# A nanobody against a YopX domain protein

The starting design was a nanobody (VHH), modelled with its three CDR loops and part of its framework against a YopX domain-containing protein from Bacteroidales. All structures and binding effects described here were predicted by computation, and none was measured in a laboratory.

Target sequence: MKIESIKFKAKRLDGKGWAIGDLLHSYENGAIIVPIEGGGAFSVDPSTVCQFTGLKDCKGNELYEHDVIKNYPFIPSEIVWSEELSGYYLTYANGKIYEKPLGHYLSLGKFIAVGNKFDKEK

Starting nanobody: QVQLQESGGGLVQAGGSLRLSCVASGRLSSAAAMVWFRQAPGKERKFVAAIRLSRIYYAESVKGRFTISRDNAKNTVHLQMNSLKPEDTAVYYCHSHDYIIKEYYWGKGTQVTVSS

The predicted pose of the binder on its target:
């Protein structure tokens, strides 16, 4: 992934949803995301920081770590980073990762983002 | 191992100007974000300005008055502060976030005091 494409999203501590942009600071007790288009600096929950995968779903939505995507009629799958394989992968319901990288399956199916692991957090 | 050192703080009258510098010793990635924070007495550190690659960000309270710039050849980031107000009084900290190596660095800070 190009260094210009590096960006993140995380849940705002003020409870007003997601901030998306440059991660300027991240530590155990806090993180700051600034939108690339401007509009302020947002304190975010560091445990919800999700990196952009560099990939999009079939509708052009940008896909982030821990996003949940669906290829009808199959059950949704969460996107995870594999340290061992150095890449983003889909998961089964039991937590096992798919055999091939995320991009392989996106090229074969009509996946659409339906949420993120952290959507129900404050 | 990177160390950050701020300079250029001091006492200035309202409406005046100061120029802060932050020099990095050691290797910083070209992708590293260089960030200015400030902390007023009894308050949390607040974002002031940042530069990463060609992108520049400002806190709303300093837009139009402060200008951040980077000199990669000297591993230095500057904060030009114009039209200073008493509300700008704080310790100003240089901060770097290197996305590649996942490292964070803080300087020791430089005091800026704006009197009426």
């Amino acid at each position: 992934m190009k260094i210009e494409s590096i960006k993140f999203k995380a849940k705002r501590l003020d409870g007003k949803g997601w901030a998306i942009g440059d991660l300027l600071h991240s530590y155990e007790n806090g993180a700051i995301i600034v939108p690339i288009e401007g509009g302020g600096a947002f304190s975010v929950d560091p445990s919800t920081v999700c990196q952009f995968t560099g990939l999009k779903d079939c509708k052009g939505n940008e896909l982030y770590e821990h996003d949940v995507i669906k290829n009808y009629p199959f059950i949704p799958s969460e996107i995870v980073w594999s340290e061992e394989l150095s890449g983003y992968y889909l998961t089964y319901a039991n937590g096992k990762i798919y055999e091939k990288p995320l991009g392989h399956y996106l090229s074969l199916g009509k996946f659409i983002a339906v949420g993120n692991k952290f959507d129900k957090e404050k | 191992q990177v160390q950050l050192q701020e300079s250029g703080g001091g006492l200035v009258q309202a409406g005046g100007s100061l120029r802060l510098s932050c020099v990095a010793s050691g290797r910083l990635s070209s992708a590293a974000a260089m960030v200015w924070f400030r902390q007023a007495p009894g308050k949390e550190r607040k974002f002031v300005a940042a530069i990463r690659l060609s992108r520049i960000y400002y806190a709303e309270s300093v837009k139009g008055r402060f200008t951040i710039s980077r000199d990669n050849a000297k591993n230095t980031v500057h904060l030009q502060m114009n039209s200073l107000k008493p509300e700008d009084t704080a310790v100003y900290y240089c901060h770097s976030h290197d996305y590649i190596i996942k490292e964070y660095y803080w300087g020791k800070g430089t005091q800026v005091t704006v009197s009426s």

Residues are numbered sequentially along each chain, not by an antibody scheme. The nanobody lay across the target's strands, with R52, R55 and Y57 of CDR2 gathered around the target's acidic D22. Binder V35, F47 and A50 covered target L24, while H97 and Y99 of CDR3 hydrogen-bonded to the backbone of target L23. Binder A31 and L53 met the short helix bearing target I3. Every replacement below was made in the nanobody, and each trial was compared with the working design, the best found up to that point.

Trial 1. V35Y in CDR1 came with L53I and Y57F in CDR2. V35 had touched target L24, L53 had met target I3 and E4, and Y57 had hydrogen-bonded to target D22 while leaning on V34. The variant was a far poorer predicted binder, and the model could not place it reliably. Crowding by the new tyrosine or loss of the hydroxyl at 57 might be responsible, but the replacements could not be separated.

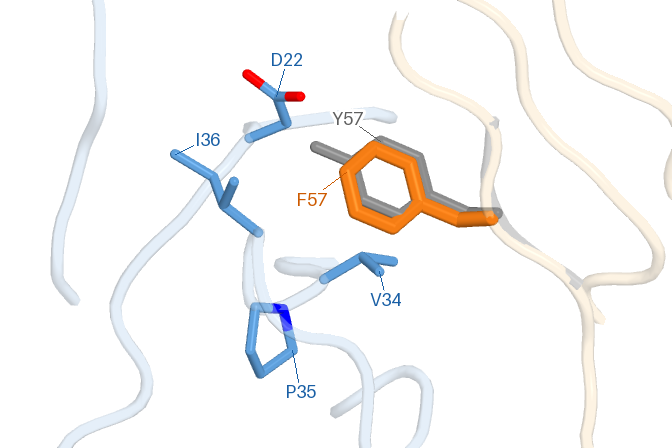
Y57F, overlaid on the earlier design's pose, near target D22, V34, P35 and I36, with the old side chain gray, the new one orange and target residues blue. Throughout, dashed lines are the polar contacts of just the one model drawn; the text counts only contacts that most of the models share.

Trial 2. A33L enlarged a CDR1 residue that had only grazed target L24. Predicted affinity fell. The leucine reached target D22 and L24, but binder A50, H95 and Y99 lost their packing against target L24, H25 and L23, respectively. In these surroundings, the extra bulk seemed to displace its neighbours.

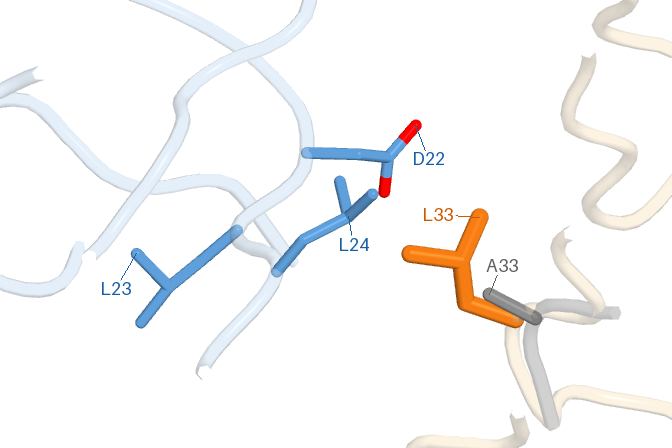
A33L beside target D22, L23 and L24.

Trial 3. R55Y in CDR2 was combined with Y99H and I100V in CDR3. R55 had formed a salt bridge with target D22, Y99 had nestled among target I6, F8 and L23, and I100 had brushed target I3 and I6. The result was a large predicted loss, with no dependable binding geometry. Removing a positive charge and shrinking an aromatic side chain were both plausible causes.

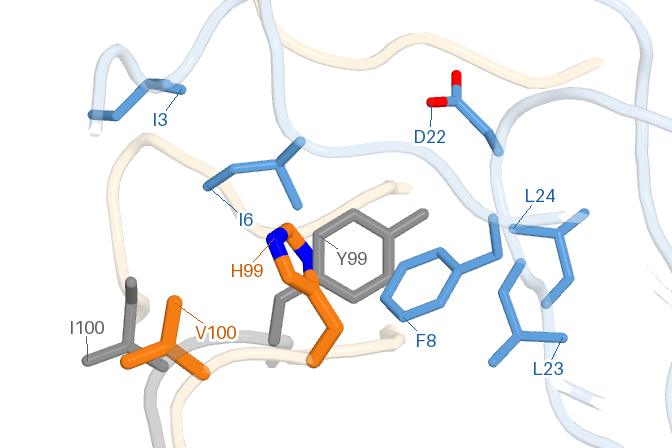
Y99H and I100V with target I3, I6, F8, D22, L23 and L24.

Trial 4. H97T shortened the CDR3 residue that rested against target L23 and bonded to its backbone. By the model, this variant was less likely to bind, and its position was uncertain. Threonine probably could not reach that backbone, a contact this particular design may have relied on.

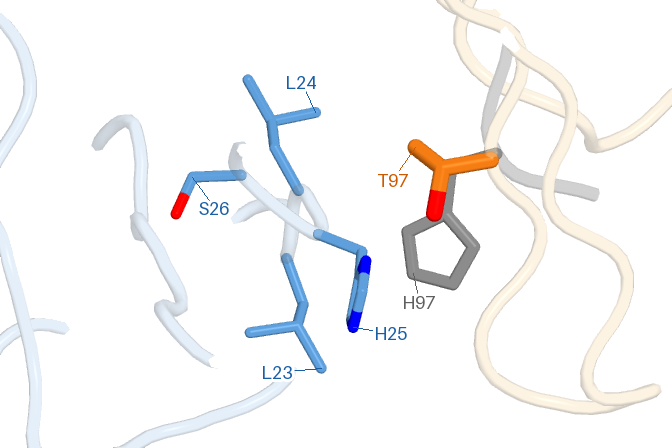
H97T near target L23, L24, H25 and S26.

Trial 5. Y57I put a branched hydrocarbon in place of the tyrosine that contacted target D22 and V34. Predicted affinity fell sharply, and no trustworthy complex emerged. Isoleucine cannot donate a side-chain hydrogen bond, which suggested that the aspartate needed a polar partner here.

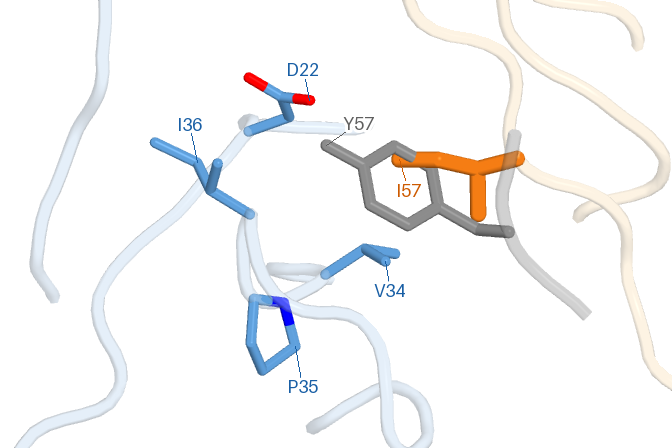
Y57I near target D22, V34, P35 and I36.

Trial 6. L53S, R55H and Y99K altered the residues touching target I3 and E4, target D22 and I36, and target I6, F8 and L23, respectively. Together they made a much poorer predicted binder that the model could not dock with confidence. The combination gave up hydrophobic surface and a reliably charged partner for the aspartate, and either might have mattered.

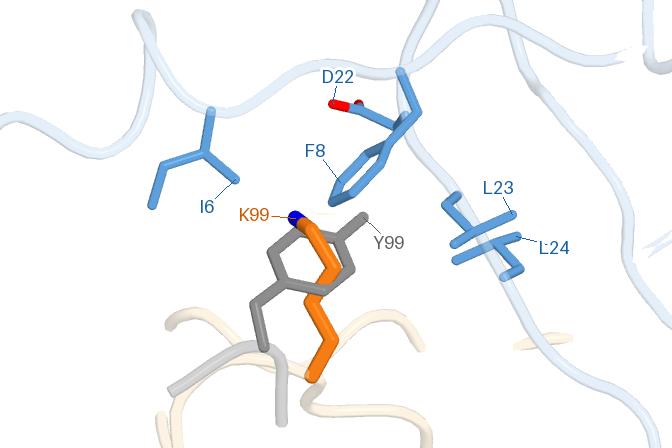
Y99K with target I6, F8, D22, L23 and L24.

Trial 7. Y99D changed only the tyrosine lying against target I6, F8 and L23. A large predicted loss followed, and the binding mode was unresolved. A short carboxylate would cover this nonpolar patch poorly and might also be repelled by target D22.

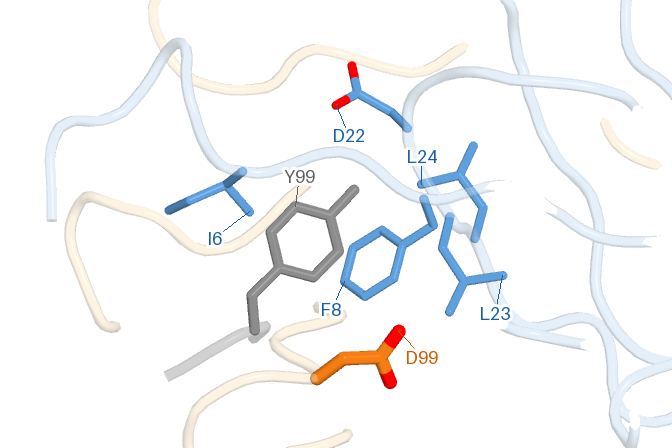
Y99D with target I6, F8, D22, L23 and L24.

Trial 8. R52N replaced the CDR2 arginine that linked the backbone of target I3 to the carboxylate of target D22. The variant was far less likely to bind, by the model, which found no convincing placement. Asparagine was presumably too short to span the two sites, and it carried no charge.

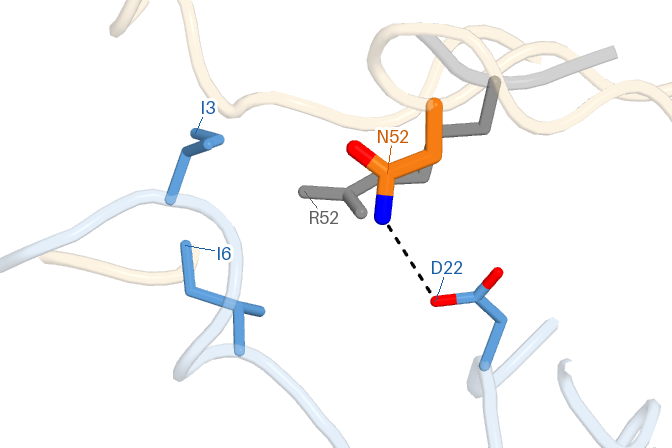
R52N near target I3, I6 and D22.

Trial 9. Y57V placed a small hydrophobic residue where tyrosine had met target D22 and V34. Predicted affinity fell, and the arrangement of the complex was again in doubt. Like isoleucine, valine offered the aspartate no hydrogen bond, although the contacts did not explain why this loss was milder.

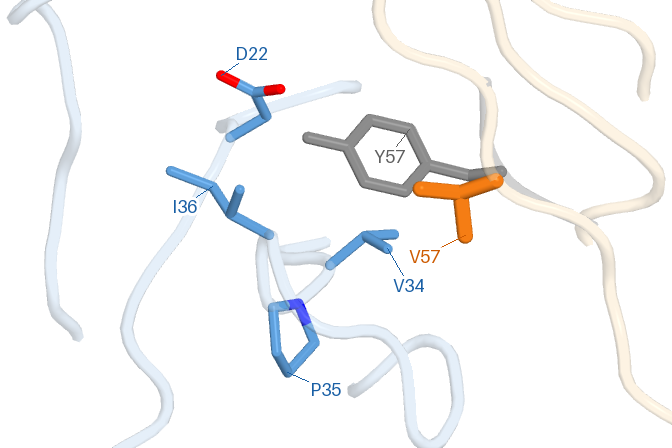
Y57V, overlaid on the earlier design's pose, near target D22, V34, P35 and I36.

Trial 10. A33L and Y57R were joined by K102G in CDR3. A33 had grazed target L24, Y57 had bonded to target D22, and K102 had made no lasting contact. The variant was a better predicted binder and became the working design. R57 formed a salt bridge with target D22, lay against V34 and bonded to the backbone of P35, while L33 touched target D22 and L24. G102 stayed clear of the target. The framework also shifted, with binder F37 taking over from F47 at target L24 and binder R45 reaching target Y27. Arginine's charge and reach offered an attractive explanation, but its effect was not isolated. Since A33L alone had been a loss, the gain apparently required at least one of its companions.

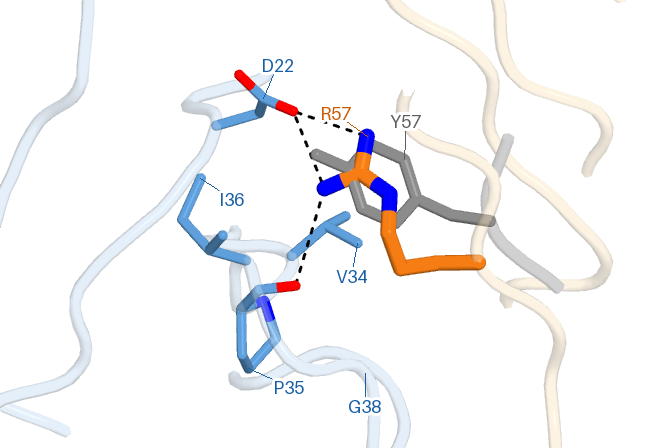
Y57R with target D22, V34, P35, I36 and G38.

Trial 11. R57Y restored the tyrosine, alongside I101R and G102R in CDR3. R57 had engaged target D22, V34 and P35, whereas neither loop residue had held a steady contact. Predicted affinity dropped steeply, leaving no credible model of the complex. The missing salt bridge may have contributed, as may the effect of adjacent arginines on the loop's shape.

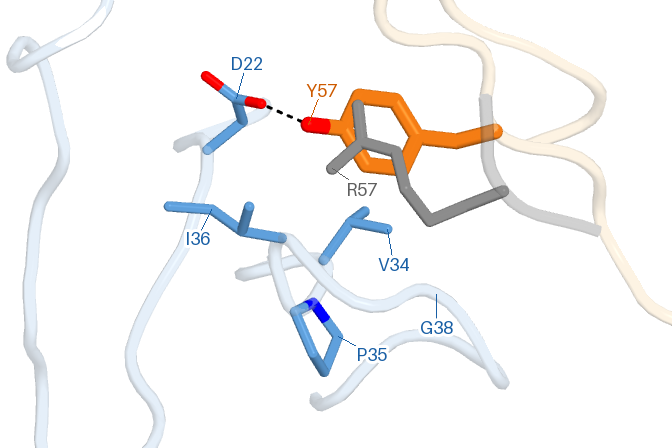
R57Y with target D22, V34, P35, I36 and G38.

Trial 12. I101T made a CDR3 residue smaller and more polar at a position with no persistent target contact. This was a predicted gain, and it was carried into the working design. T101 also stayed off the target, but binder Y99 gained a hydrogen bond to target D22 and binder Y104 reached target L24. Binder R52 lost its salt bridge, and binder H95 left target L24. The benefit was probably indirect, arising from how the loop settled.

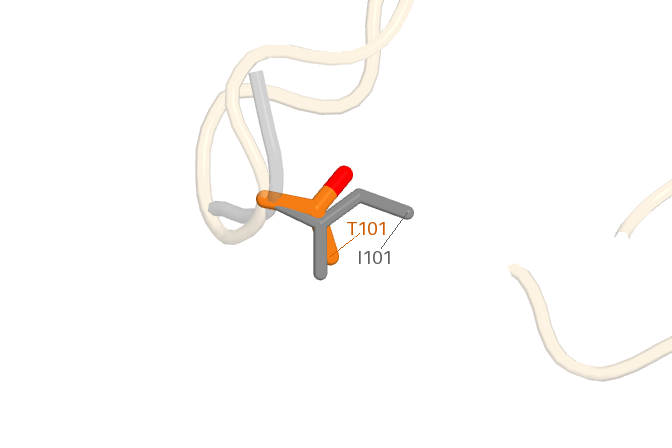
I101T, with no target residue close enough to be drawn.

Trial 13. A31D in CDR1 accompanied R57Y and, in CDR3, Y104S. A31 had touched target I3, R57 had paired with target D22, and Y104 had covered target L24 and H25. By the model, binding became much less likely, and no pose could be trusted. Any of the changes could have hurt, since they put a charge beside a hydrophobic residue, removed a salt bridge and stripped away a ring.

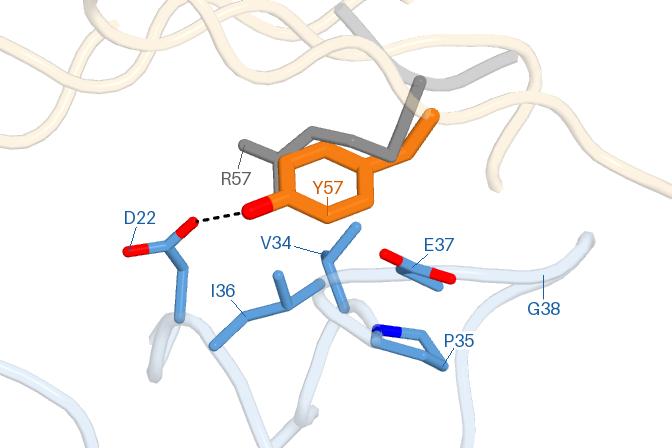
R57Y with target D22, V34, P35, I36, E37 and G38.

Trial 14. I100F introduced a ring at a CDR3 position that now rested against target I3. It yielded a poorer predicted binder. The phenylalanine kept no stable contact, and although binder F47 regained target G40, binder E44 moved near the like-charged target E28. The ring may have fitted the helix less well than the branched side chain.

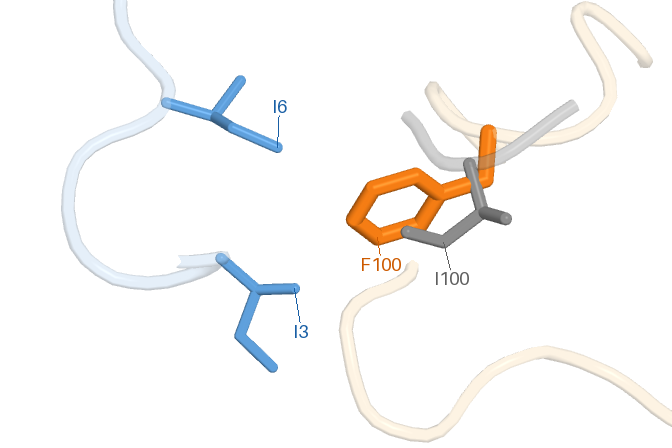
I100F near target I3 and I6.

Trial 15. L33V, R57G and Y99N shortened side chains that all contacted target D22, with L33 also touching target L24, R57 touching V34 and P35, and Y99 touching I6, F8 and L23. The predicted loss was large. V33 kept the leucine's partners, but G57 only skimmed target V34 and G40, and N99 retained just target F8. Binder R52 recovered its salt bridge, evidently without compensating. The contacts pointed toward positions 57 and 99, though neither was isolated here.

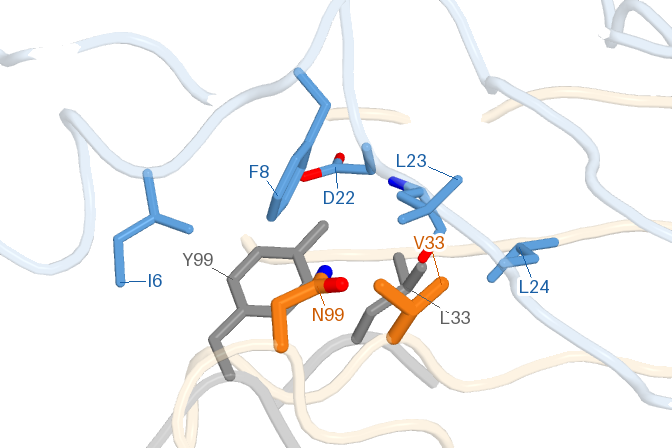
Y99N and L33V with target I6, F8, D22, L23 and L24.

Trial 16. H97T was tried in the current working design, where the histidine touched target F8 and L23 and bonded to the L23 backbone. Predicted affinity rose, and the replacement was kept. T97 made only glancing contact with target L23 and L24. Binder H95 returned to target L24 and binder R52 settled against target D22, while binder Y99 lost its bond to D22 and Y104 left L24. The same replacement had been a loss in trial 4, so the intervening changes may have made the histidine's bond dispensable and the smaller side chain easier to accommodate.

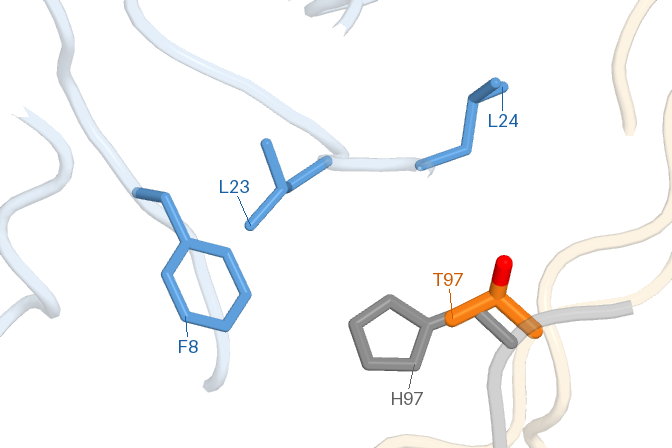
H97T near target F8, L23 and L24.

The best design overall came from trial 16 and carried A33L, Y57R, H97T, I101T and K102G. It was a far better predicted binder than the start, and its interface was modelled with confidence.

Final nanobody: QVQLQESGGGLVQAGGSLRLSCVASGRLSSAALMVWFRQAPGKERKFVAAIRLSRIRYAESVKGRFTISRDNAKNTVHLQMNSLKPEDTAVYYCHSTDYITGEYYWGKGTQVTVSS

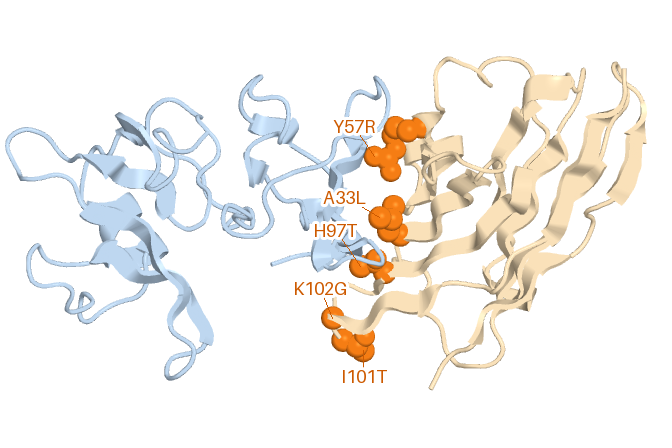
The final complex, with the target pale blue, the binder pale orange and side chains that differ from the start as orange spheres.

For this target, the predictions favored long, positively charged side chains around its D22. Binder R55 and R57 supplied the final salt bridges, while R52 and R57 also bonded to the target's backbone. They favored tyrosine at binder position 99, against target I6, F8 and L23, and isoleucine over phenylalanine at 100. Hydrophobic L33, V35 and F37 of the binder covered target L24, with binder F47, R45 and W106 extending the interface to target V34 and Y27. Leucine at 33 and threonine at 97 appeared in gains only alongside other changes, and threonine at 101 helped without touching the target. The predictions argued against purely aliphatic residues at 57, a short neutral residue at 52 and an acid at 99.